# Shaping an antibody against a TIGR02450 family Trp-rich protein

The target is a TIGR02450 family Trp-rich protein from Gammaproteobacteria, or possibly one domain of it: MRKLNPEKLYHSKWTAAVVQNKQKHFLVTRLIRDDQDNIVACEIEAVINRKSRQIDWRELCDPTCWEQGWQ

The starting binder is an antibody Fv: VH: EVQLQESGAELVRPGTSVKMSCKAAGYTFTSSFIGWVKQRPGHGLEWIGDIDLDDGDANYNEKFKGKATLTADTSSSTAYMQLSSLTSEDSALYYCARRKGLMGLYYQYWGQGTLVTVSA VL: DIVMTQSPASLSASVGETVTITCRASENIRNRLTWYQQKQGKSPQLLVYNANILHEGVPSRFSGSGSGTQFSLKINSLQPEDFGSYYCQHTYRLPLTFGTGTKLEIK

Backbone model:
């Protein structure tokens, strides 16, 4: 598991380990906070089609699932 | 409590189609996918595909393209699977299952199964 | 497609025994291996993901190990509720495939 500072995820670039519907490269476009101002999720956008999803930002910590940067 | 509720058993004739449903319960702030898995009595498990409940994007096992069609109704959090041109090989127990992560391609929650029997 | 082969296909054991079942992948899948338990007449349930991480609520008598192409699920001190079928599944690429299954029966 890689360590990440969720406050620095905005505009970070990611490559998915498993390509789903041609969606390989992603950009973090928004940080999602709870009532305690803790980041609980982020919005990621697939580069190829600009589709966005909300994920638990901790998914990005798994190096078998996500590679940092657009590879 | 039950998190996925599948539609009831189906007794159908060869050459017809059947459509089953899988209703997901509970709010989530992250995307959820519904996968579909075939189990024949005494056989293993086969992955048919899965579908994003939020936008209807589906991944298919190529083996089931043309046989299975996955759709979703995002307003009711319900996924559907239609099986076409039914044969006796399609008689099976069909599970829906839920995964919460985009890259966590394993299923944390499973429905009770929909039994499909194709009989002449 | 990645072929997942389990052994043994069936296994008889007594309550209190320790058993190990194995899963072999036809190619290197790193640690992207999942184990499910299916009790007779019930839906599959997640036991282990990423080869060795126990799902919430799974008893510590279960443990997963392995990487690459060879994986094992070990069940220490079998309980009556552990009898049933066990399936591995890879999450390395699409399509997802399951192992051939191992049936664990009471001796």

Numbering runs sequentially along each chain, and binder residues are marked VH or VL. All structures and binding effects here are predictions, however plausible, and none is measured.

The site has a largely nonpolar patch around target A16, V18, F26, C65 and W66, covered by CDR-H3. CDR-H2 faces the basic target residues K51 and R53, CDR-H1 lies along the strand at target Q54, and VL reaches the loop carrying target D62 and T64. Each step makes replacements in the baseline, the best design so far.

## The nonpolar patch and its borders

What does VH M103K do to predicted affinity? It lowers it sharply, so the baseline stays. VH M103, in CDR-H3, nestles against target A16, V18, C65 and W66, while its backbone hydrogen bonds to target E59. With lysine, the binder cannot be placed reliably. The likely problem is the cost of burying a charge among mostly nonpolar neighbors.

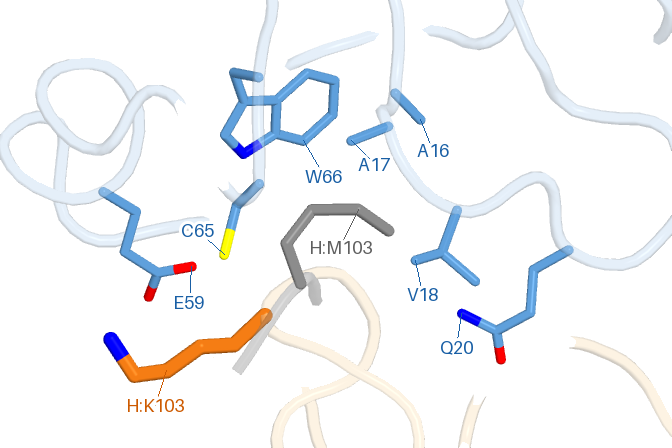
VH M103K is shown with the old side chain in gray, the new one in orange, and target residues including A16, V18, C65 and W66 in blue. The close-ups each come from a single predicted structure, whose polar contacts are dashed; the description keeps to bonds found in a majority of the models.

Is VH D57E/VL N31Q a gain or a loss for modelled binding? Seemingly neither, and it is not kept. VH D57 forms salt bridges with target K51 and R53 and a hydrogen bond to target Q23. Glutamate retains only the bridge to K51, and VL Q31 gives up a marginal contact with target T64. Keeping an acid near that lysine may be enough.

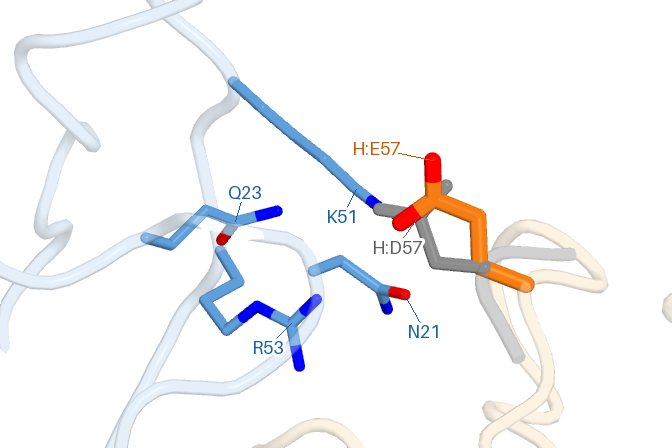
VH D57E is shown beside target N21, Q23, K51 and R53.

Should we expect VH T30D to bind better than the baseline? No, it comes out about equal, and threonine stays. VH T30, in CDR-H1, rests against target Q54, I55 and D56, whereas aspartate keeps only I55. Elsewhere, VL N31 settles against target T64. This edge of the interface appears to tolerate some rearrangement.

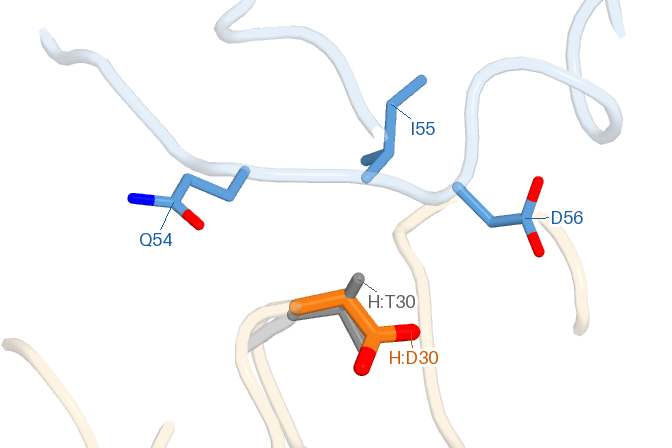
VH T30D is shown with target Q54, I55 and D56.

## Around target E59 and T64

Would one anticipate weaker binding from VH G104R/VL R32V? No, better binding is predicted, and the pair enters the baseline. VH G104 only grazes target E59, but arginine packs against it. In CDR-L1, VL V32 trades a hydrogen bond to the backbone of target T64 for packing on that residue, and VH M103 now also reaches target A17. Closer packing may explain the gain, though neither replacement can take the credit alone.

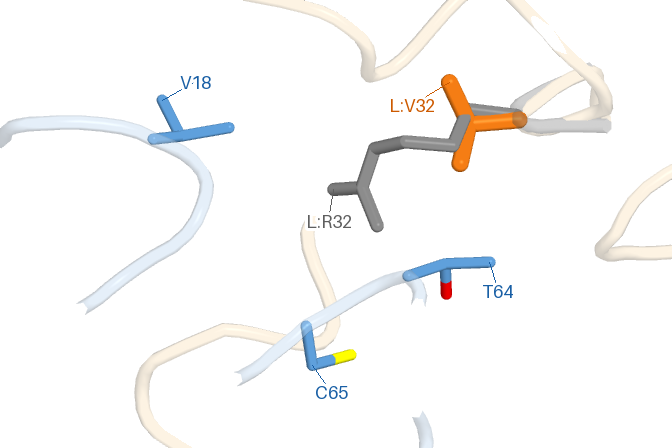
VL R32V is shown near target V18, T64 and C65.

How does VH R104G/VL V32K affect computed affinity? It lowers it, and the pair is dropped. Returning to glycine loses the packing on target E59, while VL K32 both touches and hydrogen bonds to target T64. Farther away, VH S31 loses its side-chain bond to the backbone of target Q54. The lysine's new bond apparently cannot cover these losses.

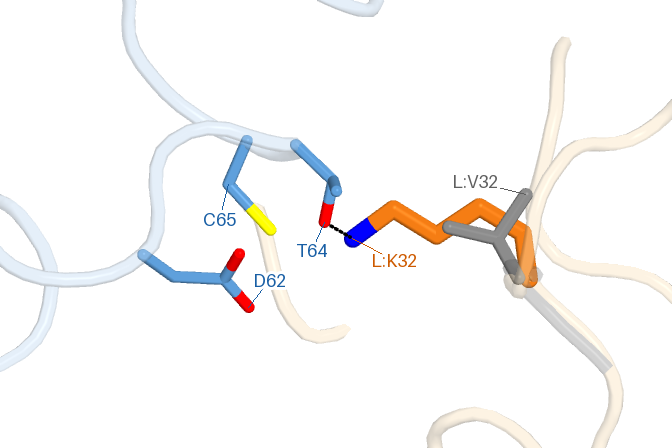
VL V32K is shown with target D62, T64 and C65.

Does VH R104K/VL V32H help or hurt predicted binding? It seems to hurt, so the baseline holds. VH K104 keeps the positive charge but only skims target E59 and C65. VL H32 still leans on target T64, and VL N50 gains contact there too. Charge alone may not substitute for arginine's broad, flat end group, although the histidine could also be responsible.

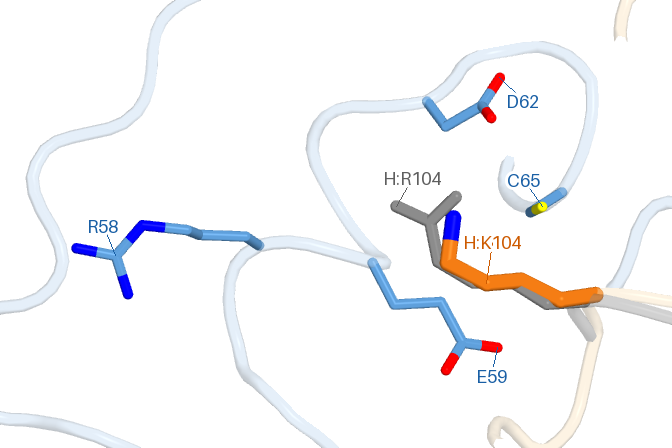
VH R104K is shown among target R58, E59, D62 and C65.

## The loop from target V18 to N21

Is VH N59K/VL Y92K expected to beat the baseline? No, it is predicted to bind worse and is set aside. VH N59 hydrogen bonds to target Q20, while lysine switches to target N21. The bonds from VH R99 to target Q20 and from the VH A58 backbone to target N21 also disappear. VL position 92 scarcely meets target V18 either way, so the disturbed polar network is the likelier cause.

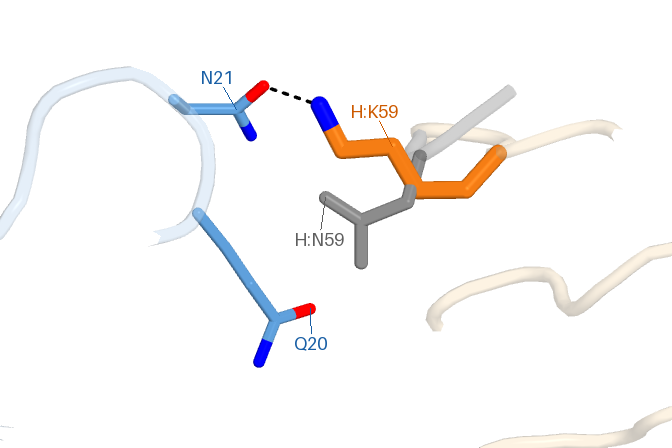
VH N59K is shown beside target Q20 and N21.

Would one expect VH L105K/VL N50D to bind less well? Yes, far weaker binding is predicted, and the baseline stands. VH L105 normally covers target V18, and VL N50 hydrogen bonds to target D62. The variant yields no trustworthy complex. A charge beside valine and an acid facing another acid could each be to blame.

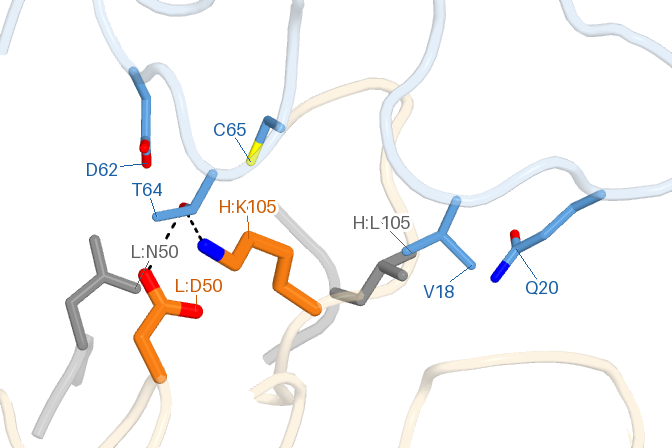
VH L105K/VL N50D is shown with target residues including V18, D62 and T64.

## Target R53 and the neighboring aromatics

What does VH S31R do to modelled affinity? It lowers it, so serine stays. The backbone-to-backbone hydrogen bond with target Q54 survives, but the extra bond from the serine hydroxyl is gone. Arginine instead lies against target R53, where like charges probably repel.

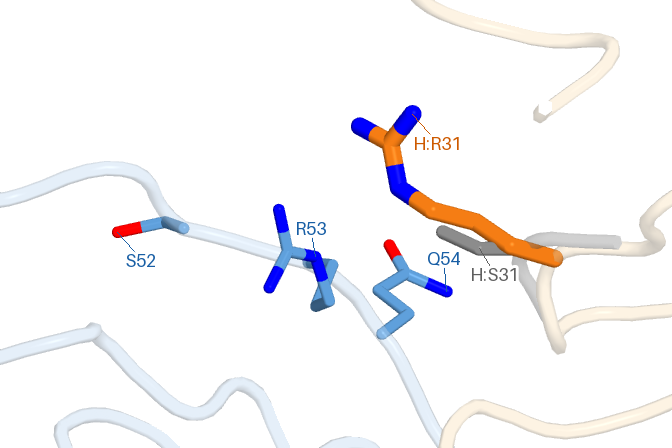
VH S31R is shown along target S52, R53 and Q54.

Is VH D55W/L102E a predicted gain or loss? Seemingly a large loss, and it is discarded. VH W55 gives up a salt bridge to target R53 for packing on target K51 and a bond to the backbone of target S52. VH E102 gains its own bridge to target R53 but abandons leucine's contacts with target F26 and W66. VH S31 also loses its bonds to target Q54. An acid seems poorly suited to the aromatic surface, though the tryptophan may contribute.

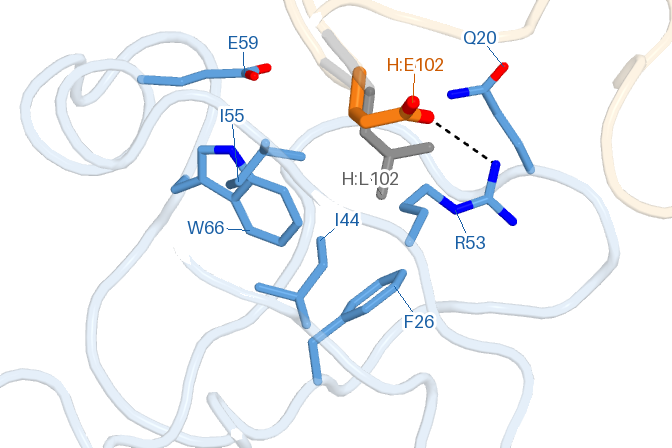
VH L102E is shown with target residues including F26, R53, I55 and W66.

Would you agree that VH L102Y/VL L94F should outperform the baseline? The prediction agrees, and both replacements are carried forward. VH Y102 preserves the backbone bonds to target Q20 and E59 and the packing on target F26, R53 and W66, and now also presses against Q20. In CDR-L3, VL F94 turns glancing contacts into packing on target V18 and Q20. The larger rings plausibly fill space around that glutamine, outweighing some lost CDR-H2 contacts, including the bridge from VH D57 to target R53.

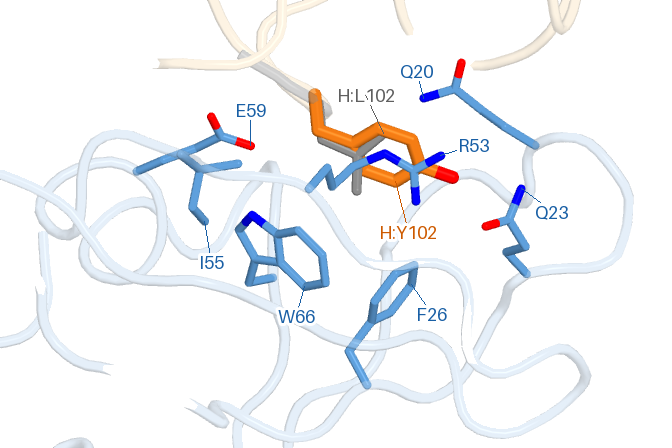
VH L102Y is shown with target residues including Q20, F26, R53 and W66.

## The target Q54 strand and the Q20 region

Is weaker binding to be anticipated from VH S31L/D57N? Yes, that is the prediction, and the pair is rejected. VH L31 loses serine's hydrogen bonds to target Q54. Neutral VH N57 loses the salt bridge to target K51 and touches target N21 without bonding to it. VH F29 and T30 shed packing too, suggesting that both loops loosen.

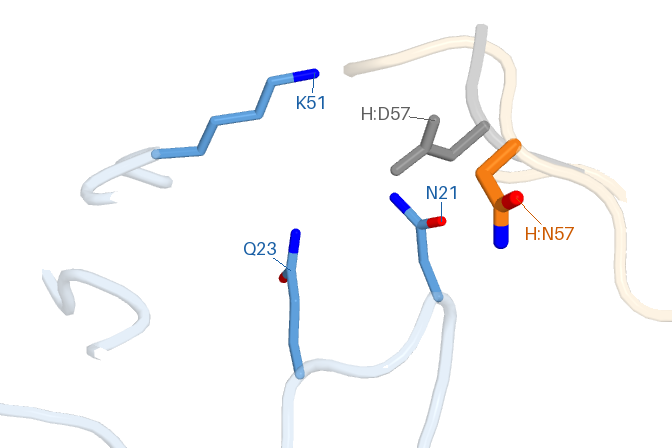
VH D57N is shown near target N21, Q23 and K51.

What happens to computed affinity with VH F33L/VL F94P? It falls steeply, leaving the baseline unchanged. VH F33 only brushes target Q20, and leucine there meets target R53 instead. VL P94 loses the ring's hold on target V18 and Q20, while VH D55 loses its bridge to target R53. Proline may both uncover the target loop and reshape CDR-L3, but its effect is not isolated.

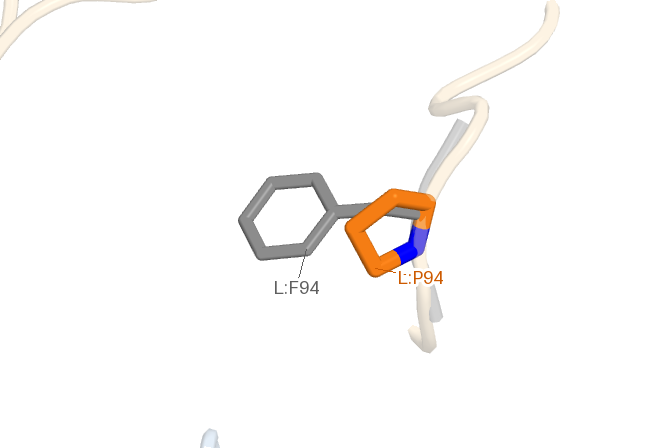
VL F94P is shown with the old binder laid onto the new pose and no target residue close enough to draw.

Does VH S31Y/N59G count as a gain or a loss in modelled binding? Apparently a heavy loss, so it is not adopted. VH Y31 keeps the backbone pairing with target Q54 and reaches target K51 and R53, but lacks serine's side-chain bond to Q54. VH G59 has no side chain to bond with target Q20. Several contacts are gained elsewhere, so the contacts alone do not explain the size of the drop.

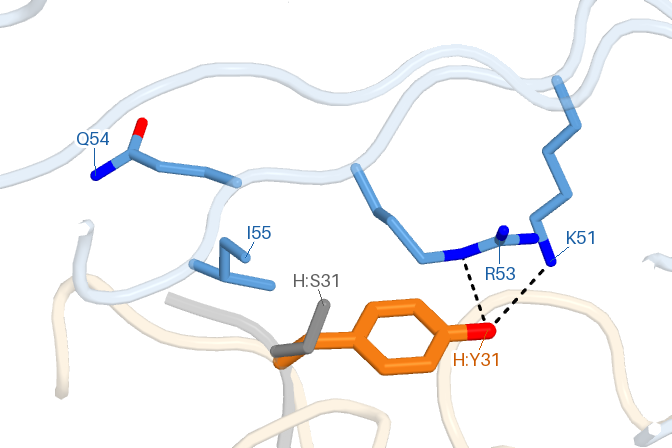
VH S31Y is shown with target K51, R53, Q54 and I55.

## CDR-H3 and CDR-H2 across the site

Should VH R99M/M103T be expected to bind better? No, it is predicted to bind far worse, and the baseline remains. No dependable pose emerges. Methionine is a poor substitute for VH R99 as a hydrogen-bond partner for target Q20, and threonine is probably too short to span the patch that VH M103 covers. Either could matter.

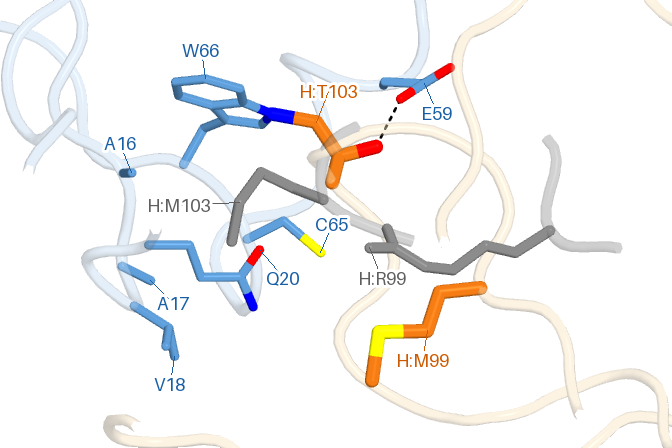
VH R99M/M103T is shown with target residues including A16, V18, Q20 and W66.

Would one anticipate VH D52E binding less well than the baseline? No, better binding is predicted, and glutamate is kept. Both acids form a salt bridge with target R53. Meanwhile VH F29 loses contact with target V40, and VH S31 loses its side-chain bond to target Q54. The longer acid may give the bridge better geometry, but the contacts do not explain the gain.

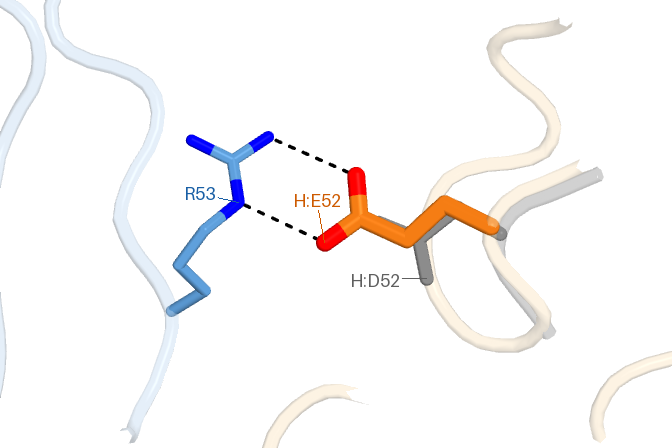
VH D52E is shown beside target R53.

What does VH F29T/Y102N do to predicted affinity? It lowers it greatly, and neither replacement is kept. VH F29 rests on target A41, and VH Y102 sits among target Q20, F26, R53 and W66. With small polar residues in both places, no reliable binding arrangement is found, presumably because too much packing surface is removed.

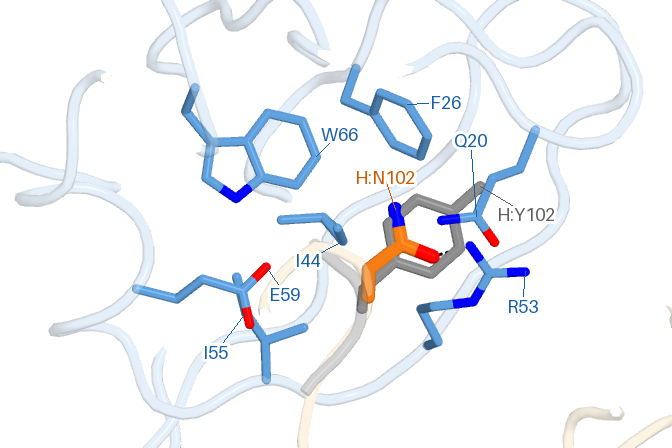
VH Y102N is shown with target residues including Q20, F26, R53 and W66.

## The whole interface

The best design carries VH D52E/L102Y/G104R and VL R32V/L94F, and is predicted to bind far better than the start: VH: EVQLQESGAELVRPGTSVKMSCKAAGYTFTSSFIGWVKQRPGHGLEWIGDIELDDGDANYNEKFKGKATLTADTSSSTAYMQLSSLTSEDSALYYCARRKGYMRLYYQYWGQGTLVTVSA VL: DIVMTQSPASLSASVGETVTITCRASENIRNVLTWYQQKQGKSPQLLVYNANILHEGVPSRFSGSGSGTQFSLKINSLQPEDFGSYYCQHTYRFPLTFGTGTKLEIK

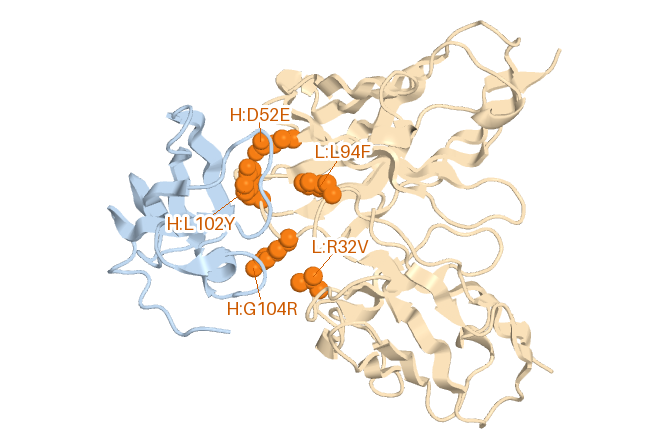
The final complex is shown with the target in pale blue, the binder in pale orange and the changed side chains as orange spheres.

The predictions favor large, uncharged side chains at the center: VH Y102 against target F26 and W66, VH M103 across the patch at target A16 and C65, and VH L105 and VL F94 on target V18. Beside them, they favor VH R104 on target E59 together with VL V32 on target T64. Much of this evidence comes from paired replacements, so individual shares remain uncertain.

Around that center, they favor acids at VH 52, 55 and 57 facing target K51 and R53, with glutamate preferred at VH 52. Target Q20 appears best served by hydrogen-bonding partners such as VH N59 and R99, target D62 by neutral VL N50, and the backbone of target Q54 by small VH S31.

The changes to avoid, on these predictions, are putting charges on the nonpolar patch, shrinking the side chains that cover it, adding bulk at VH 31, and stripping target Q20 of its polar partners.